# Fitting a helical minibinder to an Alicyclobacillus aspartic protease

A surface that mixes carboxylates with exposed hydrophobic side chains poses an awkward problem: a binder has to cover the greasy parts without stripping water from charges it cannot pair. This site, made of strand, loop and a little helix, lay on a Clan AA aspartic protease from Alicyclobacillus sp. SO9, and the binder was a 68-residue helical minibinder.

Target sequence: MKIDPIDGLLFVTMTLTFRGKSRTIDQLVLDTGASHSVISMDAVDDIGIYGEIDDEIVVMHGIGGVERSIRKKIDSVEFGTFKVSEVNLDFANFDAHFGINGLLGADLLTAGRFVIDLDAMELYQK

Starting binder: RLLRRLLRVAGDDADDADVRAFIEEYAEKREDKAEALGDDDREAVEDFIADIVERYIRHHHRRRRRRR

Co-folded model of the target and the binder:
């Protein structure tokens, strides 16, 4: 899949499906430094992804302070040629002023055995 | 206390039985995790939980309007 370099960030897209409803999310930052992928709750609000009683709240301490997300089991996630079913994803609040809808992190990149080709600006499975 | 805060966030929406039941159960499940944190971390987590409740209420009102 194509990596879109904008303003020093590397953007990709992902399609997720929750309870039979699908959303393609663009403006995801490719981030090998993120151990877990995180999606903006605003980007998925209209497919019914919001906090529910049984959701786990994940609390992480980072250099910038306390990071908070909900963890949900998602029907499927796909990007490029990779698709995985019944996968946990984290959802958090993001500042939409910079056009960022989330981070594609190492958890999904390693699961799909992806190559990040910065010469071709492509993300592909090995 | 987390429950008292969430009821204040809901305001008049807490008169709706479905909203109140969500708030009460949600607060009960999360109270111990919030109490285990330091003061600043607790405030940050409770702010996040309040946002989750506001999103739930917004979706609940959308469902009610669509079922007129």
């Amino acid at each position: 899949m194509k990596i879109d370099p904008i303003d020093g960030l590397l953007f990709v897209t992902m399609t997720l499906t929750f309870r039979g409803k699908s959303r393609t999310i663009d403006q995801l930052v490719l981030d090998t430094g993120a151990s877990h992928s995180v999606i903006s709750m605003d980007a998925v609000d209209d497919i019914g992804i919001y906090g529910e009683i049984d959701d786990e709240i994940v609390v992480m301490h980072g250099i910038g302070g306390v990071e908070r997300s909900i963890r949900k089991k998602i029907d499927s996630v796909e990007f490029g040629t990779f698709k995985v079913s019944e996968v946990n994803l984290d959802f958090a609040n993001f500042d939409a002023h910079f056009g960022i809808n989330g981070l594609l992190g190492a958890d999904l990149l390693t699961a799909g055995r992806f190559v990040i080709d910065l010469d071709a600006m492509e993300l592909y499975q090995k | 206390r987390l429950l008292r805060r969430l009821l204040r966030v809901a305001g008049d929406d807490a008169d709706d039985a479905d909203v109140r039941a969500f708030i009460e159960e949600y607060a009960e499940k999360r109270e111990d995790k919030a109490e285990a944190l330091g003061d600043d971390d607790r405030e940050a987590v409770e702010d996040f939980i309040a946002d989750i409740v506001e999103r739930y209420i917004r979706h609940h009102h959308r469902r009610r309007r669509r079922r007129r």

All structures and binding outcomes here were computed, and none came from an assay. In each round a script mutated the template, meaning the best binder so far.

## Round 1: V45F

The starting binder had no reliable docked position, so V45, in its third helix, had no assignable partner. With phenylalanine there, predicted affinity was higher, and the variant became the template. F45 lay against target I57, and the larger side chain probably supplied a hydrophobic foothold that valine could not.

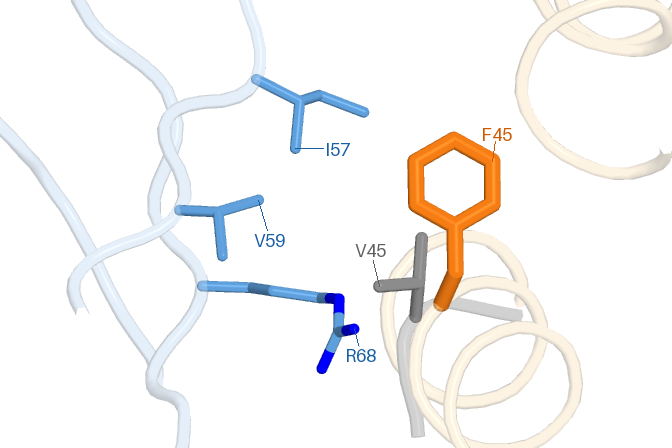
V45F near target I57, V59 and R68, with the old side chain gray, the new one orange and target residues blue. The close-ups each come from a single predicted structure, whose polar contacts are dashed; the text goes by what most predictions agree on, which may be fewer bonds.

## Round 2: F48E

Binder F48, one helical turn along, touched target M41, I57, R68, S69 and I70. Replacing it with glutamate was predicted to diminish binding severely, and the mutation was dropped. The model could no longer place the binder with confidence, presumably because a carboxylate was costly to bury in this largely nonpolar patch, even with an arginine nearby.

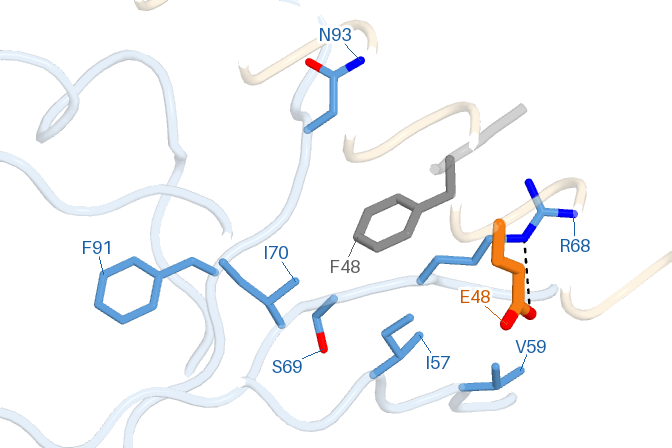
F48E with target I57, V59, R68, S69, I70, F91 and N93.

## Round 3: Y56W

Binder Y56, further along helix 3, had no consistent partner. The predicted effect of tryptophan was positive, and it was carried forward. W56 rested on target Y50, plausibly because the broader indole could reach that ring. Binder I52 also gained contacts with target G51 and I70, and binder R58 paired with target D45, while binder F22 left target G51.

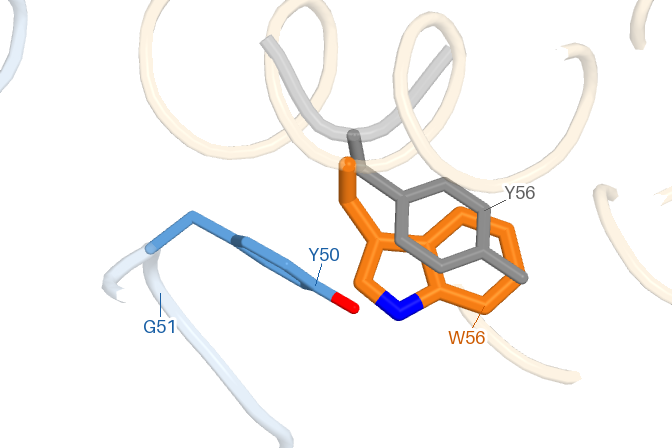
Y56W beside target Y50 and G51.

## Round 4: K29F and W56L

Binder K29, in helix 2, lay along target I53 and formed a salt bridge with target D54, while W56 covered target Y50. Changing them to phenylalanine and leucine made predicted affinity much lower, so the template stayed. No credible complex remained. The pair removed both a charge partner and an aromatic contact, and their shares of the loss could not be separated.

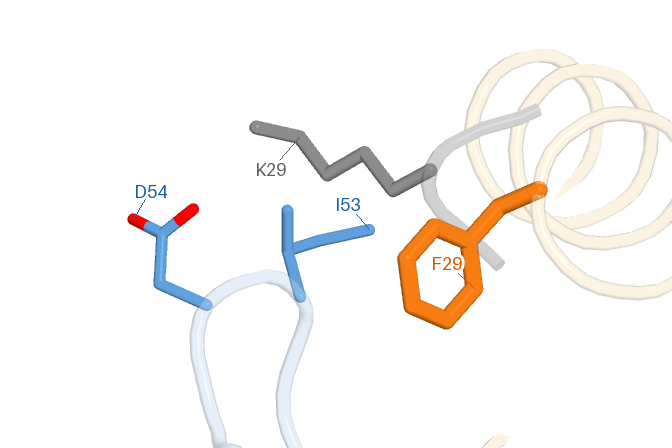
K29F laid onto the earlier pose, near target I53 and D54.

## Round 5: K33R and D41E

Binder K33 only grazed target I57, and binder D41 had a backbone-mediated hydrogen bond with target R68. Lengthening both, with charges preserved, was predicted to boost binding, and both mutations were kept. R33 lay against target I57 and hydrogen-bonded to its backbone, whereas E41 hardly reached target R68. A guanidinium suits an exposed strand carbonyl, making R33 the likelier contributor, though it was not tested alone.

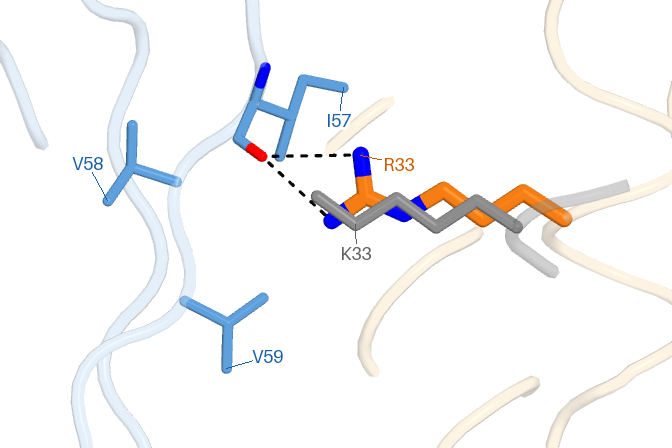
K33R beside target I57, V58 and V59.

## Round 6: E25Q and W56Q

Glutamine replaced both binder E25, which leaned on target I53, and W56, the partner of target Y50. Predicted affinity was lower, and neither was retained. Both glutamines kept those contacts, and Q56 added a hydrogen bond to the backbone of target G51. However, binder I49 and I52 lost target I57, and I52 also lost target I70. New contacts elsewhere apparently did not make up for the looser hydrophobic packing.

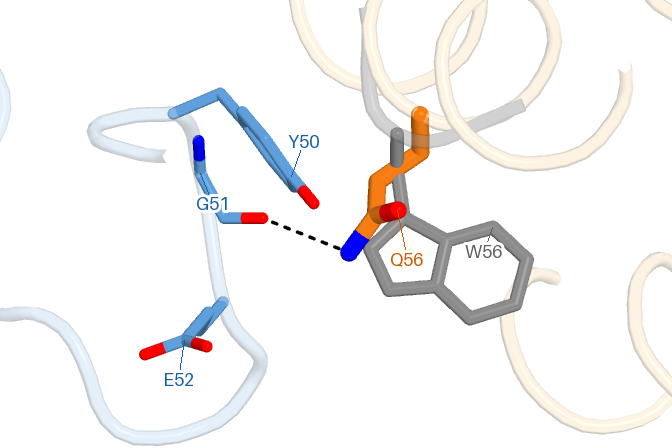
W56Q with target Y50, G51 and E52.

## Round 7: R33K and F45H

Binder R33 and F45 both touched target I57, the arginine also bonding to its backbone. Substituting lysine and histidine had a strongly negative predicted effect and was rejected. The docking became uncertain. Since earlier templates had docked with K33, suspicion fell on the smaller, more polar ring at 45, although both changes may have mattered.

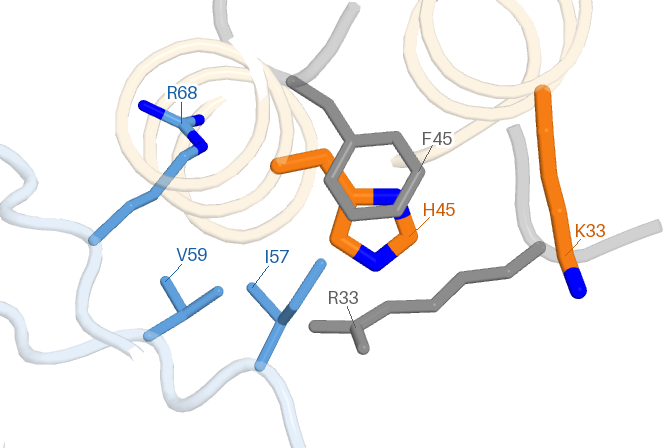
R33K and F45H laid onto the earlier pose, near target I57, V59 and R68.

## Round 8: E25I, F48Y and R55F

Binder E25 touched target I53, and F48 occupied the patch around target I57 and I70. Binder R55 lay on target M41, paired with target D42 and hydrogen-bonded to target N93. With all three mutated, predicted affinity fell sharply and the template stood. No dependable binding mode emerged. Burying a tyrosine hydroxyl or losing the arginine's polar bonds could each have been costly, but no single mutation could be blamed.

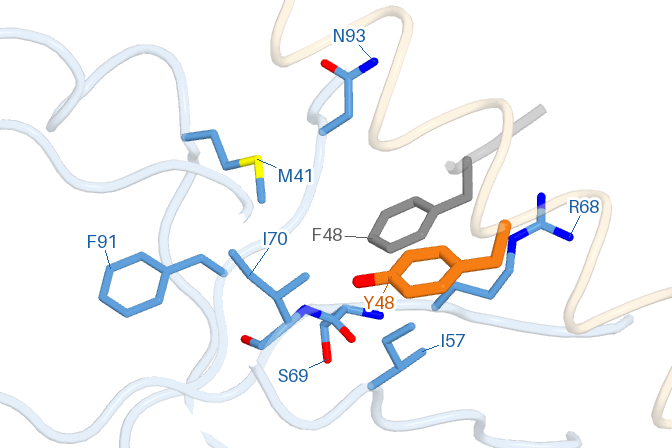
F48Y among target M41, I57, R68, S69, I70, F91 and N93.

## Round 9: K29V and R58K

Binder K29 and R58 formed salt bridges with target D54 and D45 respectively, K29 also touching target I53. Shortening them to valine and lysine was predicted to diminish binding, and the variant was set aside. V29 merely brushed target I53, and K58 found no lasting partner. Binder F48, I52 and H59 each lost a contact too. Positive charge probably helped only where it could reach the target's acids.

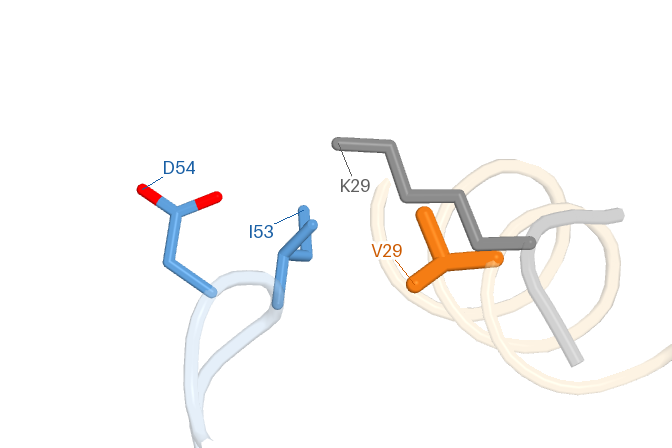
K29V near target I53 and D54.

## Round 10: I49V

Binder I49, which rested against target I57, was trimmed to valine. Predicted affinity was about the same, and the template kept isoleucine. V49 made only glancing contact, suggesting that this position added little while its neighbors still covered target I57.

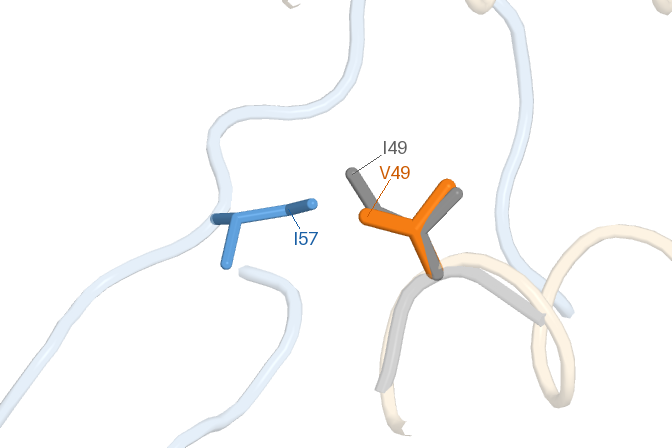
I49V beside target I57.

## Round 11: D12E

Binder D12 sat in a loop without a regular target partner. Glutamate had a neutral predicted effect and was not adopted. It found no partner either, as expected for a conservative change away from the interface.

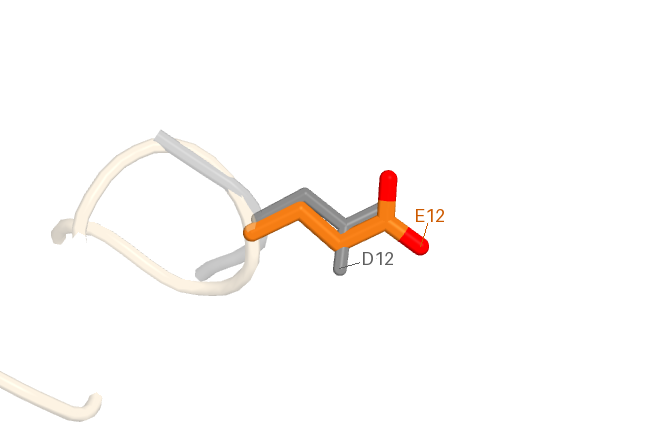
D12E, with no target residue close enough to draw.

## Round 12: R62K

Binder R62, late in helix 3, formed a salt bridge with target D45. Lysine left predicted binding essentially unchanged, so arginine stayed. K62 scarcely reached the aspartate, but binder R58 and H59 also served that acid, perhaps making this bridge dispensable. A close approach of like charges, binder R66 and target K21, also disappeared.

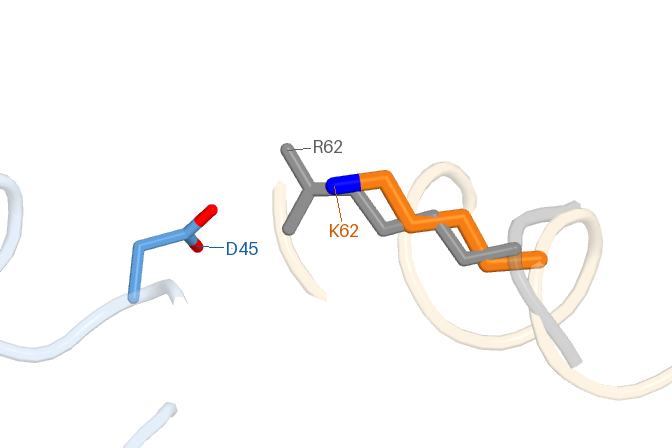
R62K near target D45.

## Round 13: F48W

Binder F48, with its contacts to target M41, I57, R68, S69 and I70, was enlarged to tryptophan. The predicted effect was negative, and phenylalanine remained. W48 kept all those partners except M41, but binder I49 and I52 came off target I57, and I52 shifted from target I70 to M41. The indole seemed to fit only by disturbing the surrounding packing.

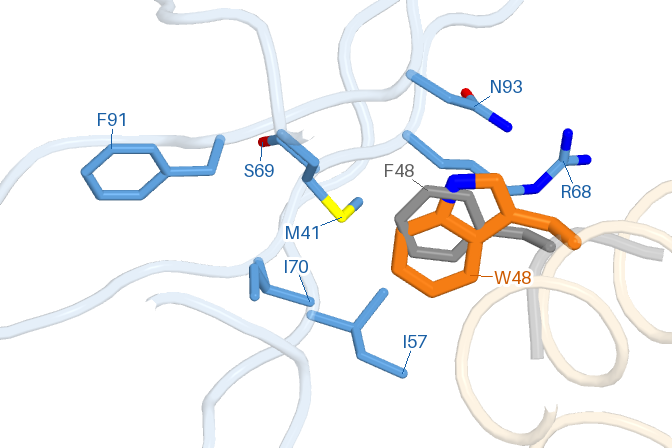
F48W among target M41, I57, R68, S69, I70, F91 and N93.

## Round 14: D40E

Binder D40, early in helix 3, made no persistent contact with the target. Predicted affinity held level with glutamate, and the template was unchanged. The extra methylene brought no partner within reach.

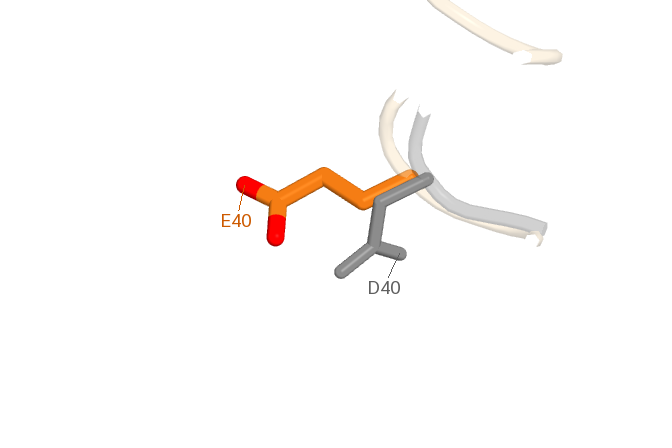
D40E, with no target residue near enough to show.

## Round 15: A44W and H59V

Binder A44 just skimmed target R68. Binder H59 hydrogen-bonded to both the side chain and backbone of target D45 and nestled against that residue and target Y50. Together, tryptophan and valine were predicted to diminish binding greatly, and both were discarded. The binder no longer docked convincingly. Valine could not reproduce the histidine's bonds, and tryptophan may have crowded target R68; either could explain the result.

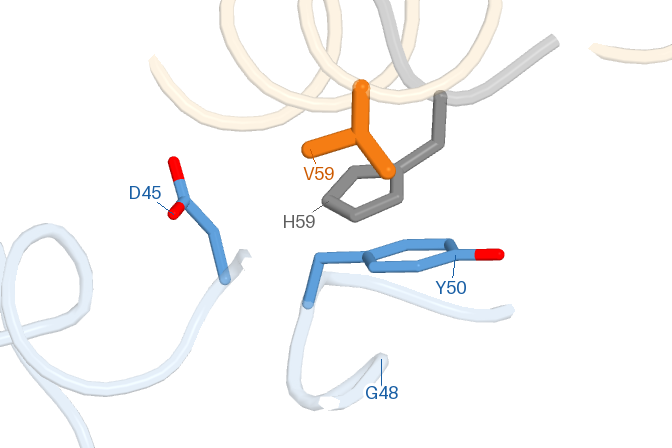
H59V with target D45, G48 and Y50.

## Round 16: V9A, Y26L and R30Y

Binder V9, in helix 1, had no stable target contact. In helix 2, Y26 touched target E52 and I53, and R30 hydrogen-bonded to the backbone of target I53 and D55. The three mutations together gave higher predicted affinity and formed the new template.

A9 stayed clear of the target, and L26 retained only target I53. Y30 lay against target I57 and bonded to the backbone of target D55 and I57. Binder K29 rearranged, giving up its packing on target I53 and its bridge to D54 for backbone bonds to target I53 and D55 and a salt bridge with target E56. Helix 2 appeared to match the exposed backbone better, though no one mutation could take the credit.

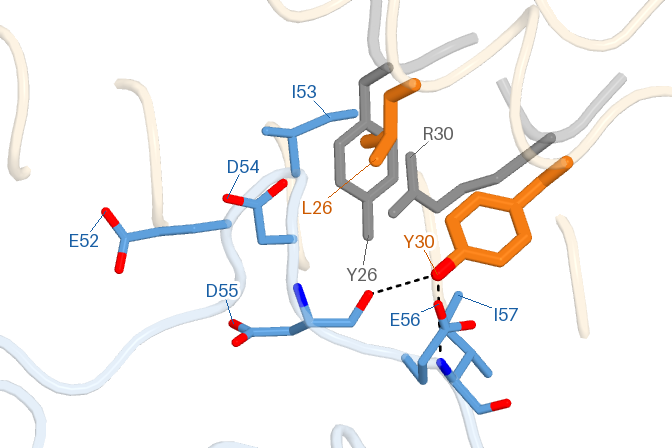
R30Y and Y26L along target E52, I53, D54, D55, E56 and I57.

## Round 17: K29R

Binder K29, now bonded to the backbone of target I53 and D55 and paired with target E56, was changed to arginine. Predicted affinity was lower, so lysine was retained. R29 took up the older arrangement, against target I53 and bridged to D54, and binder F45 lost target I57. The compact ammonium group probably fitted among the backbone carbonyls better than a flat guanidinium could.

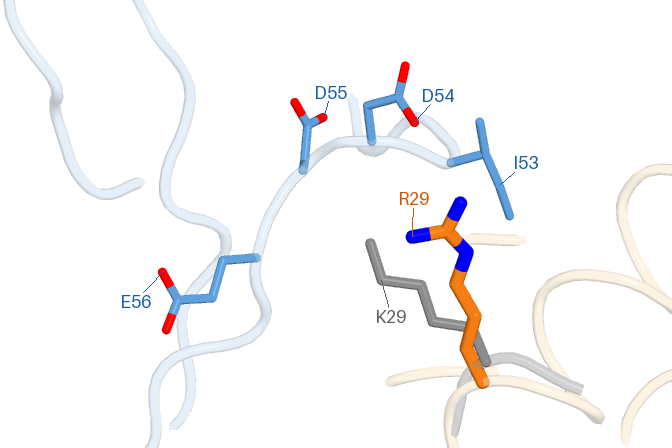
K29R with target I53, D54, D55 and E56.

## Round 18: R64K

Binder R64, near the end of helix 3, had no fixed partner on the target. Lysine made no appreciable difference to predicted binding and was not carried forward. It preserved the charge and likewise stayed unengaged.

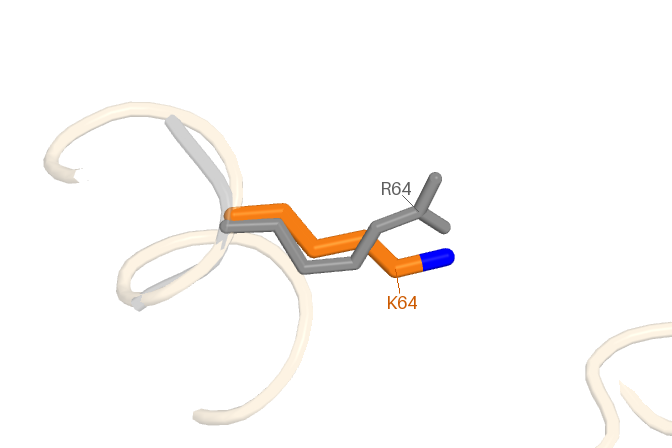
R64K, with no target residue within drawing range.

## Round 19: A17P

Binder A17, at the start of helix 2, lay outside the interface. The predicted effect of proline was negligible, and the template kept alanine. P17 made no regular contact either, and proline is often tolerated in a helix's first turn.

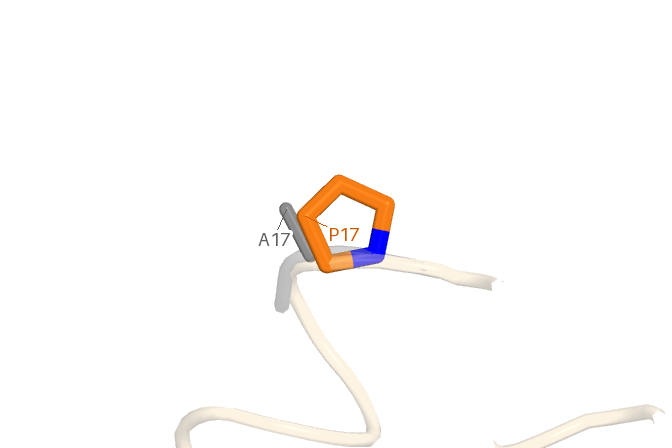
A17P, with no target residue close enough to appear.

## What this target wants from a binder

The best design was the template from round 16, carrying V9A, Y26L, R30Y, K33R, D41E, V45F and Y56W. Its modelled interface was confident, and its predicted affinity was far higher than that of the start.

Final binder: RLLRRLLRAAGDDADDADVRAFIEELAEKYEDRAEALGDDEREAFEDFIADIVERWIRHHHRRRRRRR

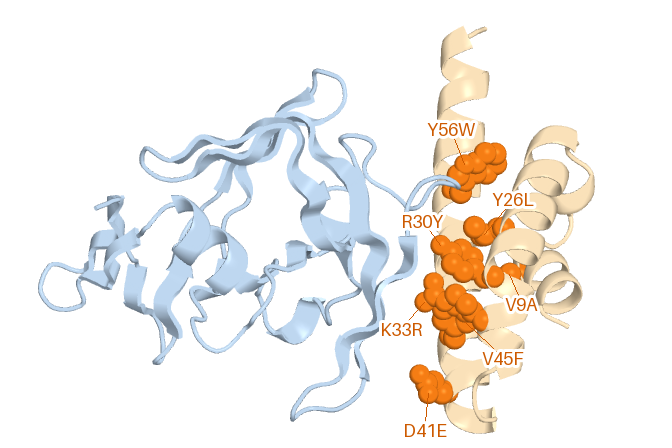
The final complex, with the target pale blue, the binder pale orange and side chains that differ from the start as orange spheres.

The predictions favored a hydrophobic center on helix 3, with binder F45, F48, I49 and I52 gathered around target I57, and F48 and I52 also reaching target I70. Phenylalanine was the preferred residue tried at both 45 and 48, while 49 tolerated valine. At 56 they favored tryptophan against target Y50.

Around that center, the favored designs offered well-placed hydrogen-bond donors. In helix 2, binder K29, Y30 and R33 bonded to the target backbone at I53, D55 and I57, while binder F22, E25 and L26 covered target I53. In helix 3, binder R55 paired with target D42, and binder R58, H59 and R62 surrounded target D45, although much of the evidence for these polar positions came from combined mutations.

The predictions argued against charge or extra bulk at binder position 48, against arginine at 29 in the final setting, and, less directly, against removing the donors at 55, 58 and 59. Conservative swaps away from the interface offered no predicted gain.